Interviewer: What is the target?

Designer: A hemerythrin HHE cation binding domain protein from Chrysiogenaceae, or possibly one domain of it.

Interviewer: And the site?

Designer: A helical surface where hydrophobic residues such as Leu43, Leu46 and Val86 lie among charged ones, including Lys40, Glu47, Asp50, Arg51, Asp79 and Arg83.

Interviewer: The target sequence is: MALIQELIHDHKELFCLLDEVRQLGVGNETGRQKLMGAKKALLAHLEKEDRHLYPKLEQASRQDPRLGKIYSSFASEMDEISRFAVAFFEHPWEEKNRLDFARDFGKLYATLRQRISREESILYREFEKLST

The starting binder, a nanobody, is: QVKLEESGGGLVQAGGSLRLSCAASGRGFILYNVGWFRQTPGKERELVAAIEWLDGTTHYADSVKGRFTISRDNAKSTVYLQMNSLKPEDTAVYYCAAFRTGEPDPYWGPGTQVTVSS

The two are predicted to dock like this:
Amino acid sequence: MALIQELIHDHKELFCLLDEVRQLGVGNETGRQKLMGAKKALLAHLEKEDRHLYPKLEQASRQDPRLGKIYSSFASEMDEISRFAVAFFEHPWEEKNRLDFARDFGKLYATLRQRISREESILYREFEKLST
Amino acid sequence: QVKLEESGGGLVQAGGSLRLSCAASGRGFILYNVGWFRQTPGKERELVAAIEWLDGTTHYADSVKGRFTISRDNAKSTVYLQMNSLKPEDTAVYYCAAFRTGEPDPYWGPGTQVTVSS
């Protein structure tokens, strides 16, 4: 399976897990277990990008200033979003803080959705150009 | 890519405690295993403790088990080494390193001196 197809599949899997967490809530063990599963899925996906996607884009960007701007923007944002996401997943969510959970989950969900849309429409297409 | 800087070293009496911090900047730090290593003059660096990136599994050298605790705060891009019940044998320069399978060279910090007096 090509790398980009695998990354897009990871995005779909992540949002399936996040949708289940939203339905289950964090007031129960099943919901908290799904939350940890979503964390692991996100981190494994990010590690795959950091290992196999970003180094190739970085190398290509040295000869292409246009790609350099794209790469730098996405790389910088990746660090910011990943720290925000991990802080969210590692918070000790329980029933008593379900309103804060709902607010912060909504922020994370929207942030990830917007990021993934830009990855699939911009970043991944630039990567695919390198393979031709 | 990843840049590391240790802090928290110093002079402490035997039996005392210190907490080392390893602050990171750069892309992808939370995706790396992090270890604390130590080195005395004339010897090779030895692993003291490590924490895995994915699930936070910890590893310790036998000489520090029960006395040292490694922990990780990914939101702050920081790894800590809590060192309790310090012994003169723990005197060394302590380095943090970020490493992962398939990358042969770790990223290293510049190190911080820990001196444990009798």
């Amino acid at each position: 399976m090509a790398l980009i197809q695998e990354l897009i599949h990871d995005h779909k899997e992540l949002f399936c897990l996040l949708d289940e967490v939203r339905q289950l809530g964090v007031g129960n063990e099943t919901g908290r277990q799904k939350l940890m599963g979503a964390k692991k899925a996100l981190l494994a996906h990010l590690e795959k990008e950091d290992r196999h996607l970003y180094p190739k884009l970085e190398q290509a960007s040295r000869q292409d200033p246009r790609l350099g701007k794209i790469y730098s923007s996405f790389a910088s944002e990746m660090d910011e979003i990943s720290r925000f996401a991990v802080a969210f997943f590692e918070h000790p969510w329980e029933e008593k803080n379900r309103l804060d959970f709902a607010r912060d989950f909504g922020k994370l969900y929207a942030t990830l959705r917007q990021r993934i849309s830009r990855e699939e429409s911009i970043l991944y297409r630039e990567f695919e150009k390198l393979s031709t | 890519q990843v840049k590391l800087e240790e802090s928290g070293g110093g002079l402490v009496q035997a039996g005392g405690s210190l907490r080392l911090s390893c602050a990171a900047s750069g892309r992808g730090f939370i995706l790396y295993n992090v270890g604390w290593f130590r080195q005395t003059p004339g010897k090779e660096r030895e692993l003291v403790a490590a924490i895995e990136w994915l699930d936070g599994t910890t590893h310790y050298a036998d000489s520090v088990k029960g006395r040292f605790t490694i922990s990780r705060d990914n939101a702050k891009s920081t790894v800590y080494l809590q060192m309790n019940s310090l012994k003169p044998e723990d005197t060394a320069v302590y380095y943090c390193a970020a490493f992962r399978t398939g990358e042969p060279d770790p990223y290293w910090g510049p190190g911080t001196q820990v001196t444990v007096s009798s």

How should I read the results?

Designer: Every structure and every effect on binding is computed, not measured. Numbering runs sequentially along each chain, without an antibody scheme. Substitutions are always in the binder, and each candidate is built on the running best and compared with it.

Interviewer: What does Gly26Thr/Leu31Met do to the strength of the complex?

Designer: It is predicted to weaken it, so the starting design stays. Both positions are in CDR1. Gly26 only grazes the target's Asp79, while Leu31 rests against Leu46, Glu47 and Asp50. The candidate has no reliable pose, and I can't separate the two effects.

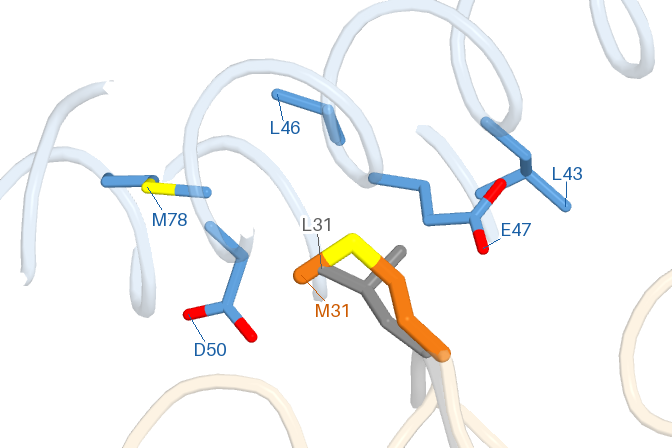
Leu31Met near the target's Leu46, Glu47 and Asp50, with the old side chain gray, the new one orange and target residues blue. Only one of the repeated predictions is pictured each time, with dashes for its possible hydrogen bonds; the text counts only contacts that most of the models share.

Interviewer: Does Arg27Leu/Thr101Lys improve binding over the running best?

Designer: Yes, predicted binding improves, and both substitutions carry forward. In CDR1, Arg27 forms a salt bridge with the target's Asp50 and touches its Tyr54. Leu27 lies against Met78 and Asp79 instead, perhaps a better use of this position. In CDR3, Lys101 keeps the backbone hydrogen bond that threonine makes to the target's Arg51. The binder's Ala75 loses contact with the target's Ala87. Neither substitution can take the credit alone.

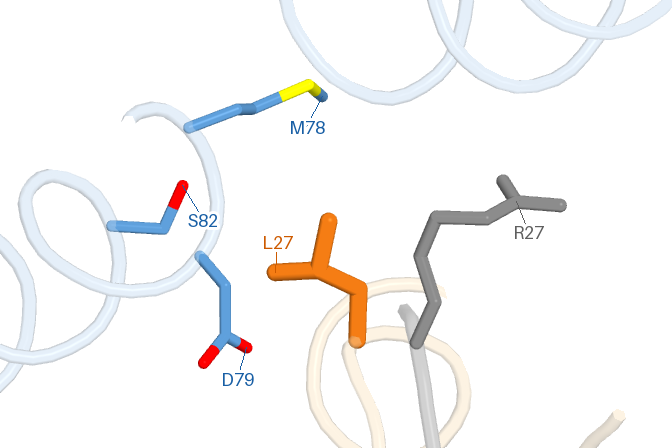
Arg27Leu near the target's Met78, Asp79 and Ser82, with the old binder laid onto the new pose.

Interviewer: Would Leu31Tyr/Arg100Lys bind less well than the running best?

Designer: Yes, far less well in the prediction, with no dependable pose. Arg100, in CDR3, forms salt bridges with the target's Glu47 and Asp50, despite the like charge of Arg51 nearby. Lysine keeps the charge but lacks arginine's broad, forked tip. Tyrosine may also crowd the spot Leu31 fills.

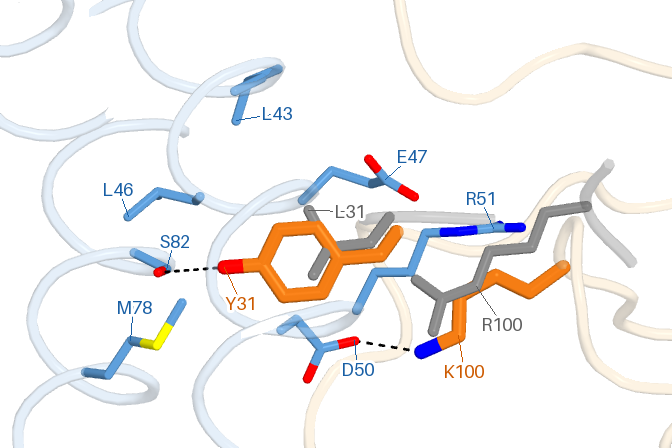
Leu31Tyr/Arg100Lys near the target's Leu46, Glu47, Asp50 and Arg51.

Interviewer: What would you anticipate from Leu54Tyr?

Designer: A large decline in predicted binding. Leu54, in CDR2, leans on the target's Lys40, whose long carbon stem can suit an aliphatic partner. Tyrosine gives no credible pose, possibly because its ring is too bulky here.

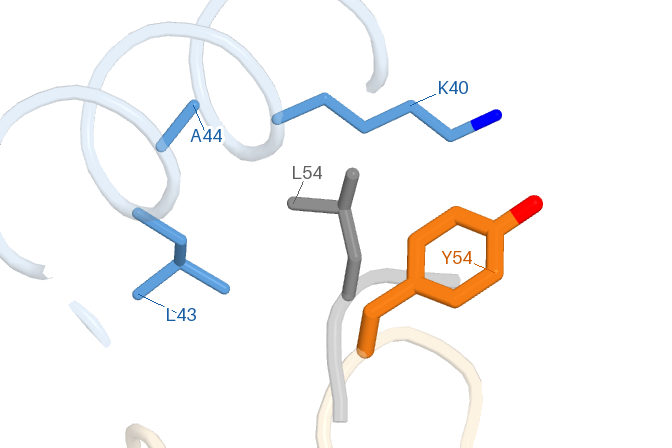
Leu54Tyr near the target's Lys40, Leu43 and Ala44.

Interviewer: How would Leu31His change engagement with the target?

Designer: It weakens the modelled engagement sharply and leaves the pose uncertain. With only one substitution, this implicates position 31 directly. I infer that a flat, polar ring is a poor replacement for leucine against the target's Leu46 and the stems of Glu47 and Asp50.

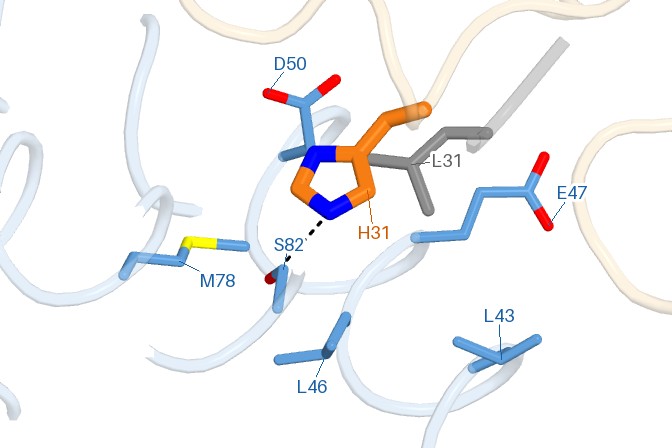
Leu31His near the target's Leu46, Glu47 and Asp50.

Interviewer: What does Gly26Gln/Arg100Tyr do to the complex?

Designer: It is expected to weaken it greatly, and no clear pose emerges. In the running best, Gly26 makes a backbone hydrogen bond to the target's Arg83, which adding a side chain might disturb. Tyrosine at 100 also removes the charge that pairs with Glu47 and Asp50. Either could be responsible.

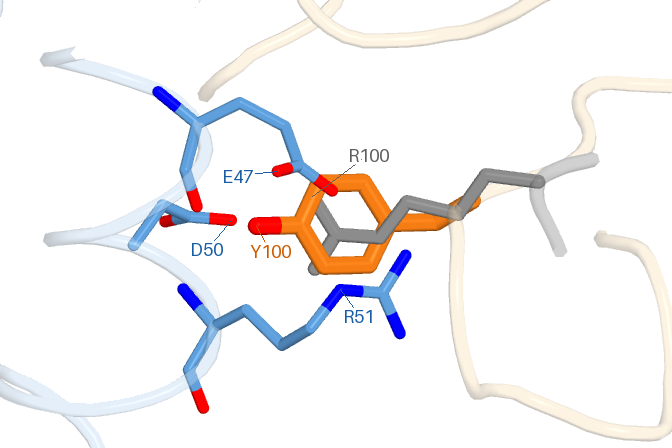
Arg100Tyr laid onto the earlier pose, near the target's Glu47, Asp50 and Arg51.

Interviewer: Is binding any better with Asp55Pro?

Designer: No, predicted binding falls steeply, and the binder can't be placed with confidence. Asp55, in CDR2, only brushes the target's Lys40, so the contacts don't explain it. Proline may distort the loop, or the negative charge may matter.

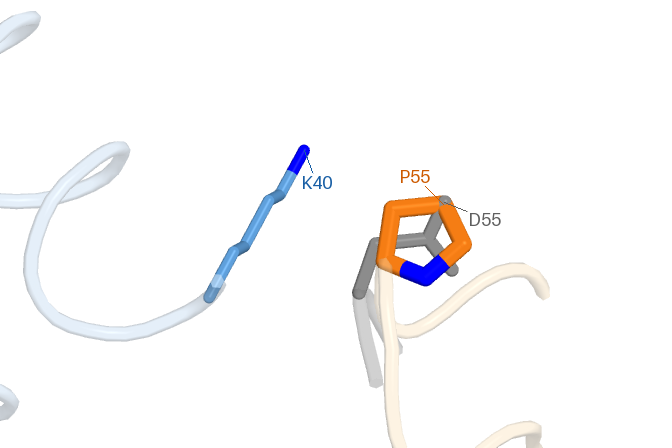
Asp55Pro laid onto the earlier pose, near the target's Lys40.

Interviewer: Would Ile30Pro/Leu54Phe bind less well?

Designer: Yes, much less well as modelled, without a trustworthy pose. Ile30, in CDR1, lightly touches the target's Leu43, Ser82, Arg83 and Val86, and proline would constrain that loop. Phenylalanine puts another ring where Leu54 meets Lys40. That echoes the tyrosine result, though proline could be the cause.

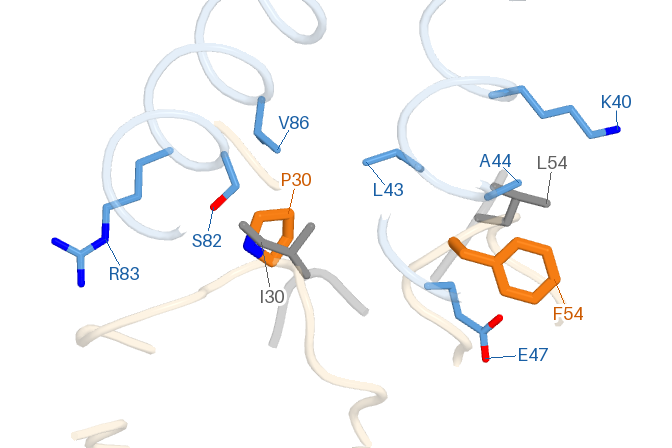
Ile30Pro/Leu54Phe near the target's Lys40, Leu43, Ser82, Arg83 and Val86.

Interviewer: What outcome would you expect from Leu31Val/Arg100His?

Designer: A predicted decline. Val31 keeps leucine's partners and adds the target's Leu43. His100 still reaches Glu47, Asp50 and Arg51, but hydrogen bonds replace the salt bridges. Elsewhere, the binder's Leu27 gains the target's Tyr54 and Ala75, and the binder's Tyr32 hydrogen bonds to Asp50. My inference is that these gains don't repay the lost charge pairing.

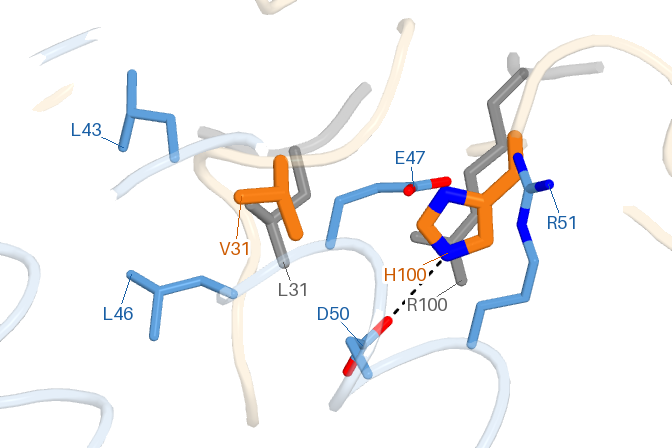
Leu31Val/Arg100His near the target's Leu43, Leu46, Glu47, Asp50 and Arg51.

Interviewer: How would Gly26Ile/Leu27Asn change engagement?

Designer: It greatly weakens predicted engagement, with no settled pose. Isoleucine adds bulk where glycine's backbone bonds to the target's Arg83, and asparagine puts a polar amide where leucine meets Met78 and Asp79. Both are plausible causes.

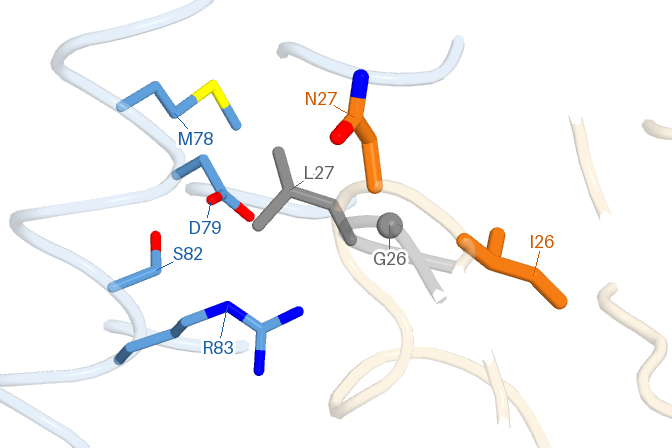
Gly26Ile/Leu27Asn laid onto the earlier pose, near the target's Met78, Asp79 and Arg83.

Interviewer: What does Trp53Phe do to the strength of the complex?

Designer: It is predicted to strengthen it, and this becomes the running best. Trp53, in CDR2, covers the target's Leu43, Ala44 and Glu47. Phenylalanine keeps Leu43 and Glu47, while the binder's Leu54 picks up Ala44 and its Asp55 settles against Lys40. In CDR3, Glu103 gains a salt bridge with the target's Arg51. The smaller ring may let its neighbours sit closer.

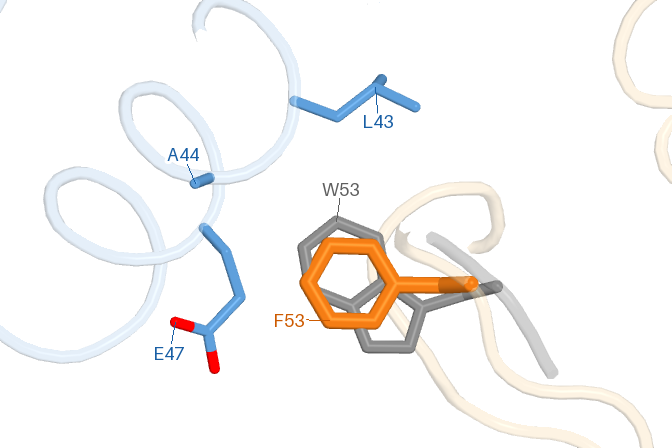
Trp53Phe near the target's Leu43, Ala44 and Glu47.

Interviewer: Does Leu31Val alone improve on the running best?

Designer: No, predicted binding is on a par, so leucine stays. Valine touches the same target residues, Leu46, Glu47 and Asp50, although the binder's Arg100 loses its salt bridge with Glu47, and Glu103 loses its own with Arg51. A smaller branched side chain seems acceptable, which casts suspicion on histidine in the earlier Leu31Val/Arg100His.

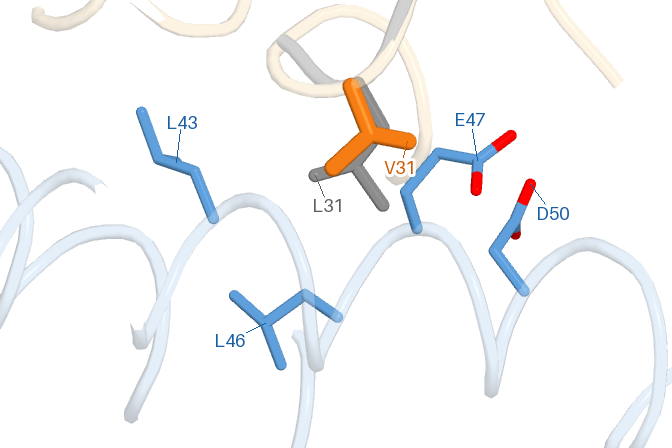
Leu31Val near the target's Leu43, Leu46, Glu47 and Asp50.

Interviewer: Would Phe53Leu bind less well?

Designer: Yes, it is computed to bind far less well, with no convincing pose. Leucine is hydrophobic too, so that property alone seems insufficient. The target's Leu43 and Glu47 appear to suit the broad, flat face of a nonpolar ring.

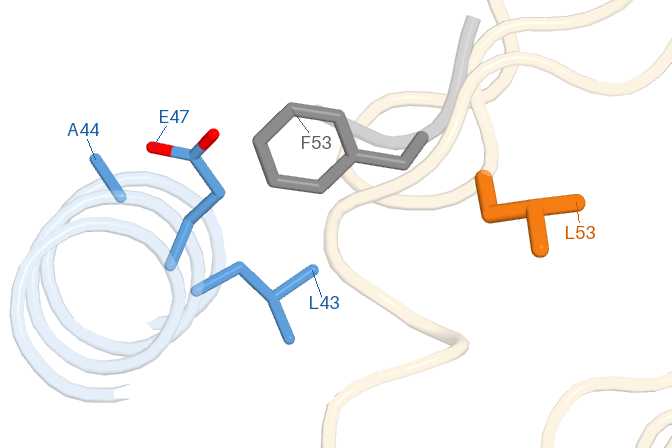
Phe53Leu laid onto the earlier pose, near the target's Leu43, Ala44 and Glu47.

Interviewer: What would you anticipate from Leu54Arg/Glu103Lys?

Designer: A large predicted decline, and an unresolved pose. Leu54 now nestles against the target's Lys40, Leu43 and Ala44, and Glu103 pairs with its Arg51. Each substitution brings a positive charge toward a positive target residue, so repulsion could arise at either place.

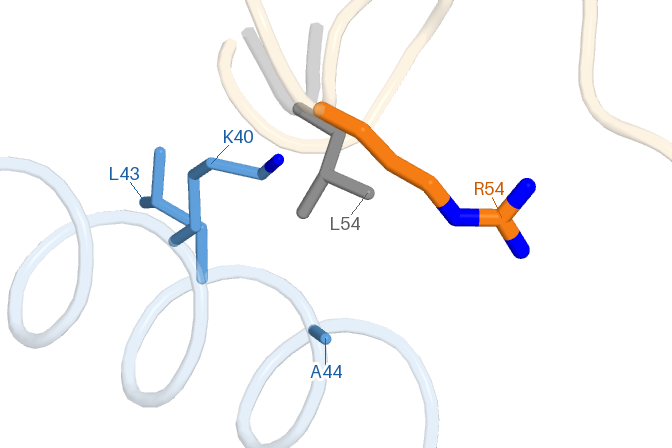
Leu54Arg laid onto the earlier pose, near the target's Lys40, Leu43 and Ala44.

Interviewer: How would Tyr32Ile/Arg100Lys change engagement?

Designer: Modelled engagement is much weaker, and no pose is reliable. Tyr32, in CDR1, hardly reaches the target's Asp50, whereas Arg100 bridges Glu47 and Asp50. Lysine again accompanies a steep fall, but losing the tyrosine might also reshape the loops.

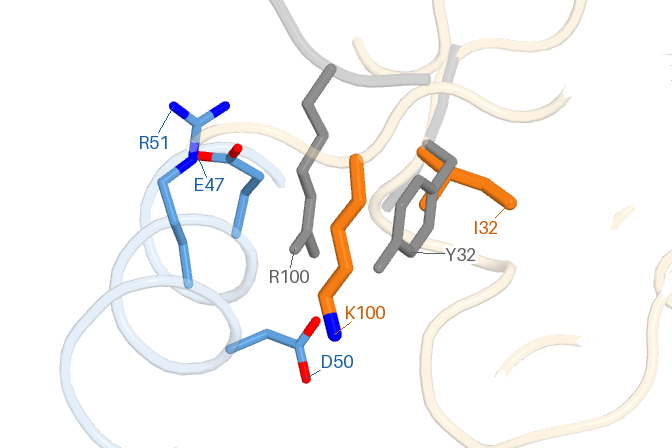
Tyr32Ile/Arg100Lys laid onto the earlier pose, near the target's Glu47, Asp50 and Arg51.

Interviewer: What does Phe53Leu/Lys101Ile do to the complex?

Designer: It weakens it greatly in the prediction, leaving the pose in doubt. Losing the ring against the target's Leu43 and Glu47 already does that alone. We therefore learn little about isoleucine at 101, where lysine makes a backbone hydrogen bond to Arg51.

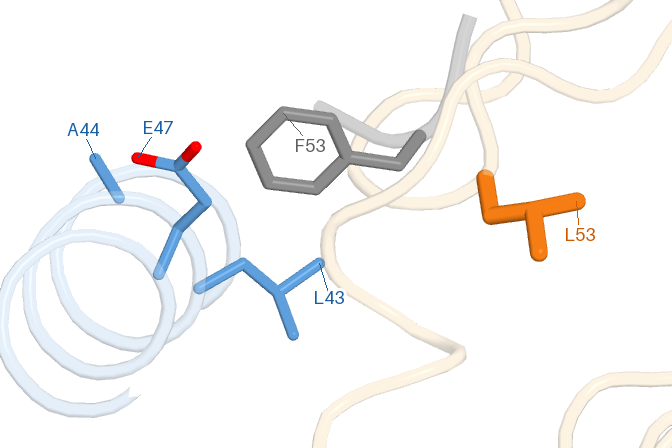
Phe53Leu laid onto the earlier pose, near the target's Leu43, Ala44 and Glu47.

Interviewer: Does Tyr32Phe/Phe53His improve binding?

Designer: No, predicted binding drops sharply, and the pose shifts. Phe32 skims the target's Asp50 as tyrosine does, but His53 holds no steady contact. The binder's Leu54 loses Lys40 and Ala44, and its Leu27 moves from Asp79 to Asp50. Its Gly26 gains a backbone hydrogen bond to Asp79, and Ile30 meets Leu43. I suspect the smaller, polar ring fails to anchor CDR2, though that substitution isn't isolated.

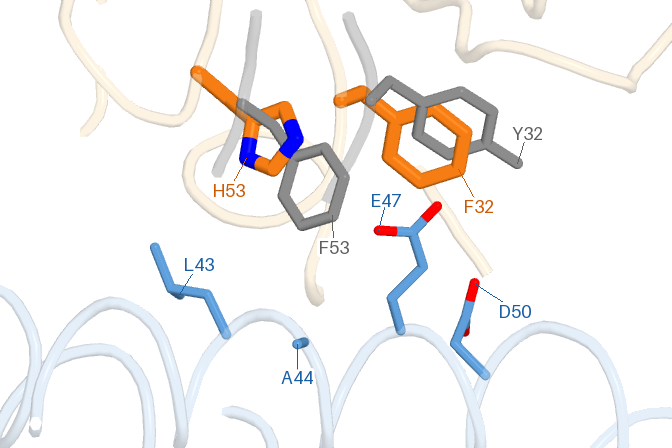
Tyr32Phe/Phe53His near the target's Leu43, Ala44, Glu47 and Asp50.

Interviewer: Would Ile30Leu/Leu31Ile bind less well than the running best?

Designer: No, it is predicted to bind better, and both substitutions are kept. Ile30 sits against the target's Ser82, while Leu30 extends to Arg83 and Val86 as well. Ile31 retains Leu46, Glu47 and Asp50, and the binder's Glu103 loses its salt bridge with Arg51. Moving the branch points probably improves the fit, though I can't apportion the gain.

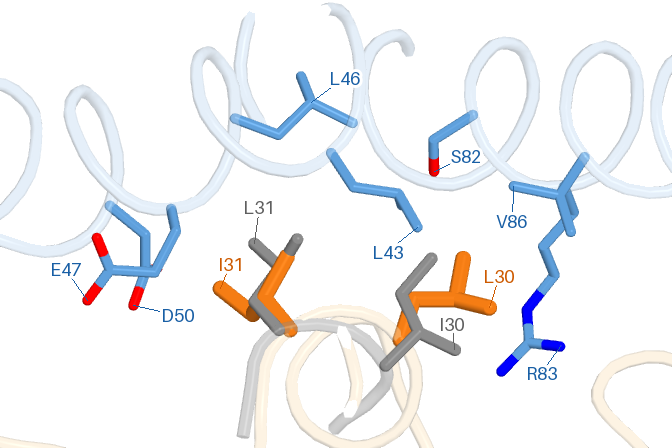
Ile30Leu/Leu31Ile near the target's Leu46, Glu47, Asp50, Ser82, Arg83 and Val86.

Interviewer: Which design is best overall?

Designer: That last candidate, which carries Arg27Leu/Ile30Leu/Leu31Ile/Trp53Phe/Thr101Lys. It is predicted to bind far better than the start, with a moderately confident interface.

Its sequence is: QVKLEESGGGLVQAGGSLRLSCAASGLGFLIYNVGWFRQTPGKERELVAAIEFLDGTTHYADSVKGRFTISRDNAKSTVYLQMNSLKPEDTAVYYCAAFRKGEPDPYWGPGTQVTVSS

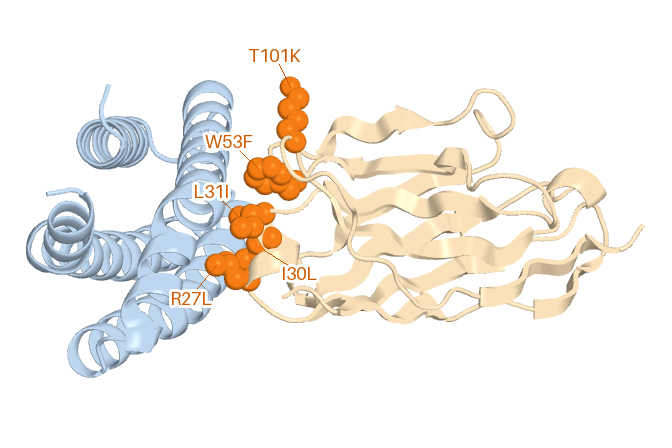
The whole final complex, with the target pale blue, the binder pale orange and side chains that differ from the start as orange spheres.

Interviewer: So what does this target want from a binder?

Designer: In CDR1, the predictions favor branched aliphatic side chains: Leu27 against the target's Asp79, Leu30 against Ser82, Arg83 and Val86, and Ile31 against Leu46, Glu47 and Asp50. In CDR2, they favor phenylalanine at 53 over the target's Leu43 and Glu47, with Leu54 and Asp55 beside Lys40. In CDR3, they favor Arg100 pairing with Glu47 and Asp50, although it is never substituted alone. The binder's Lys101 adds a backbone hydrogen bond to Arg51, and its framework residues Asn74 and Ser77 hydrogen bond to the target's Glu90 and Arg83.

The clearest things to avoid in the binder are histidine at 31, leucine at 53, tyrosine at 54 and proline at 55. On the weaker evidence of paired substitutions, the predictions also favor keeping Gly26 and avoiding other rings at 31 and 54, polar residues at 27 and 53, and positive charges facing the target's Lys40.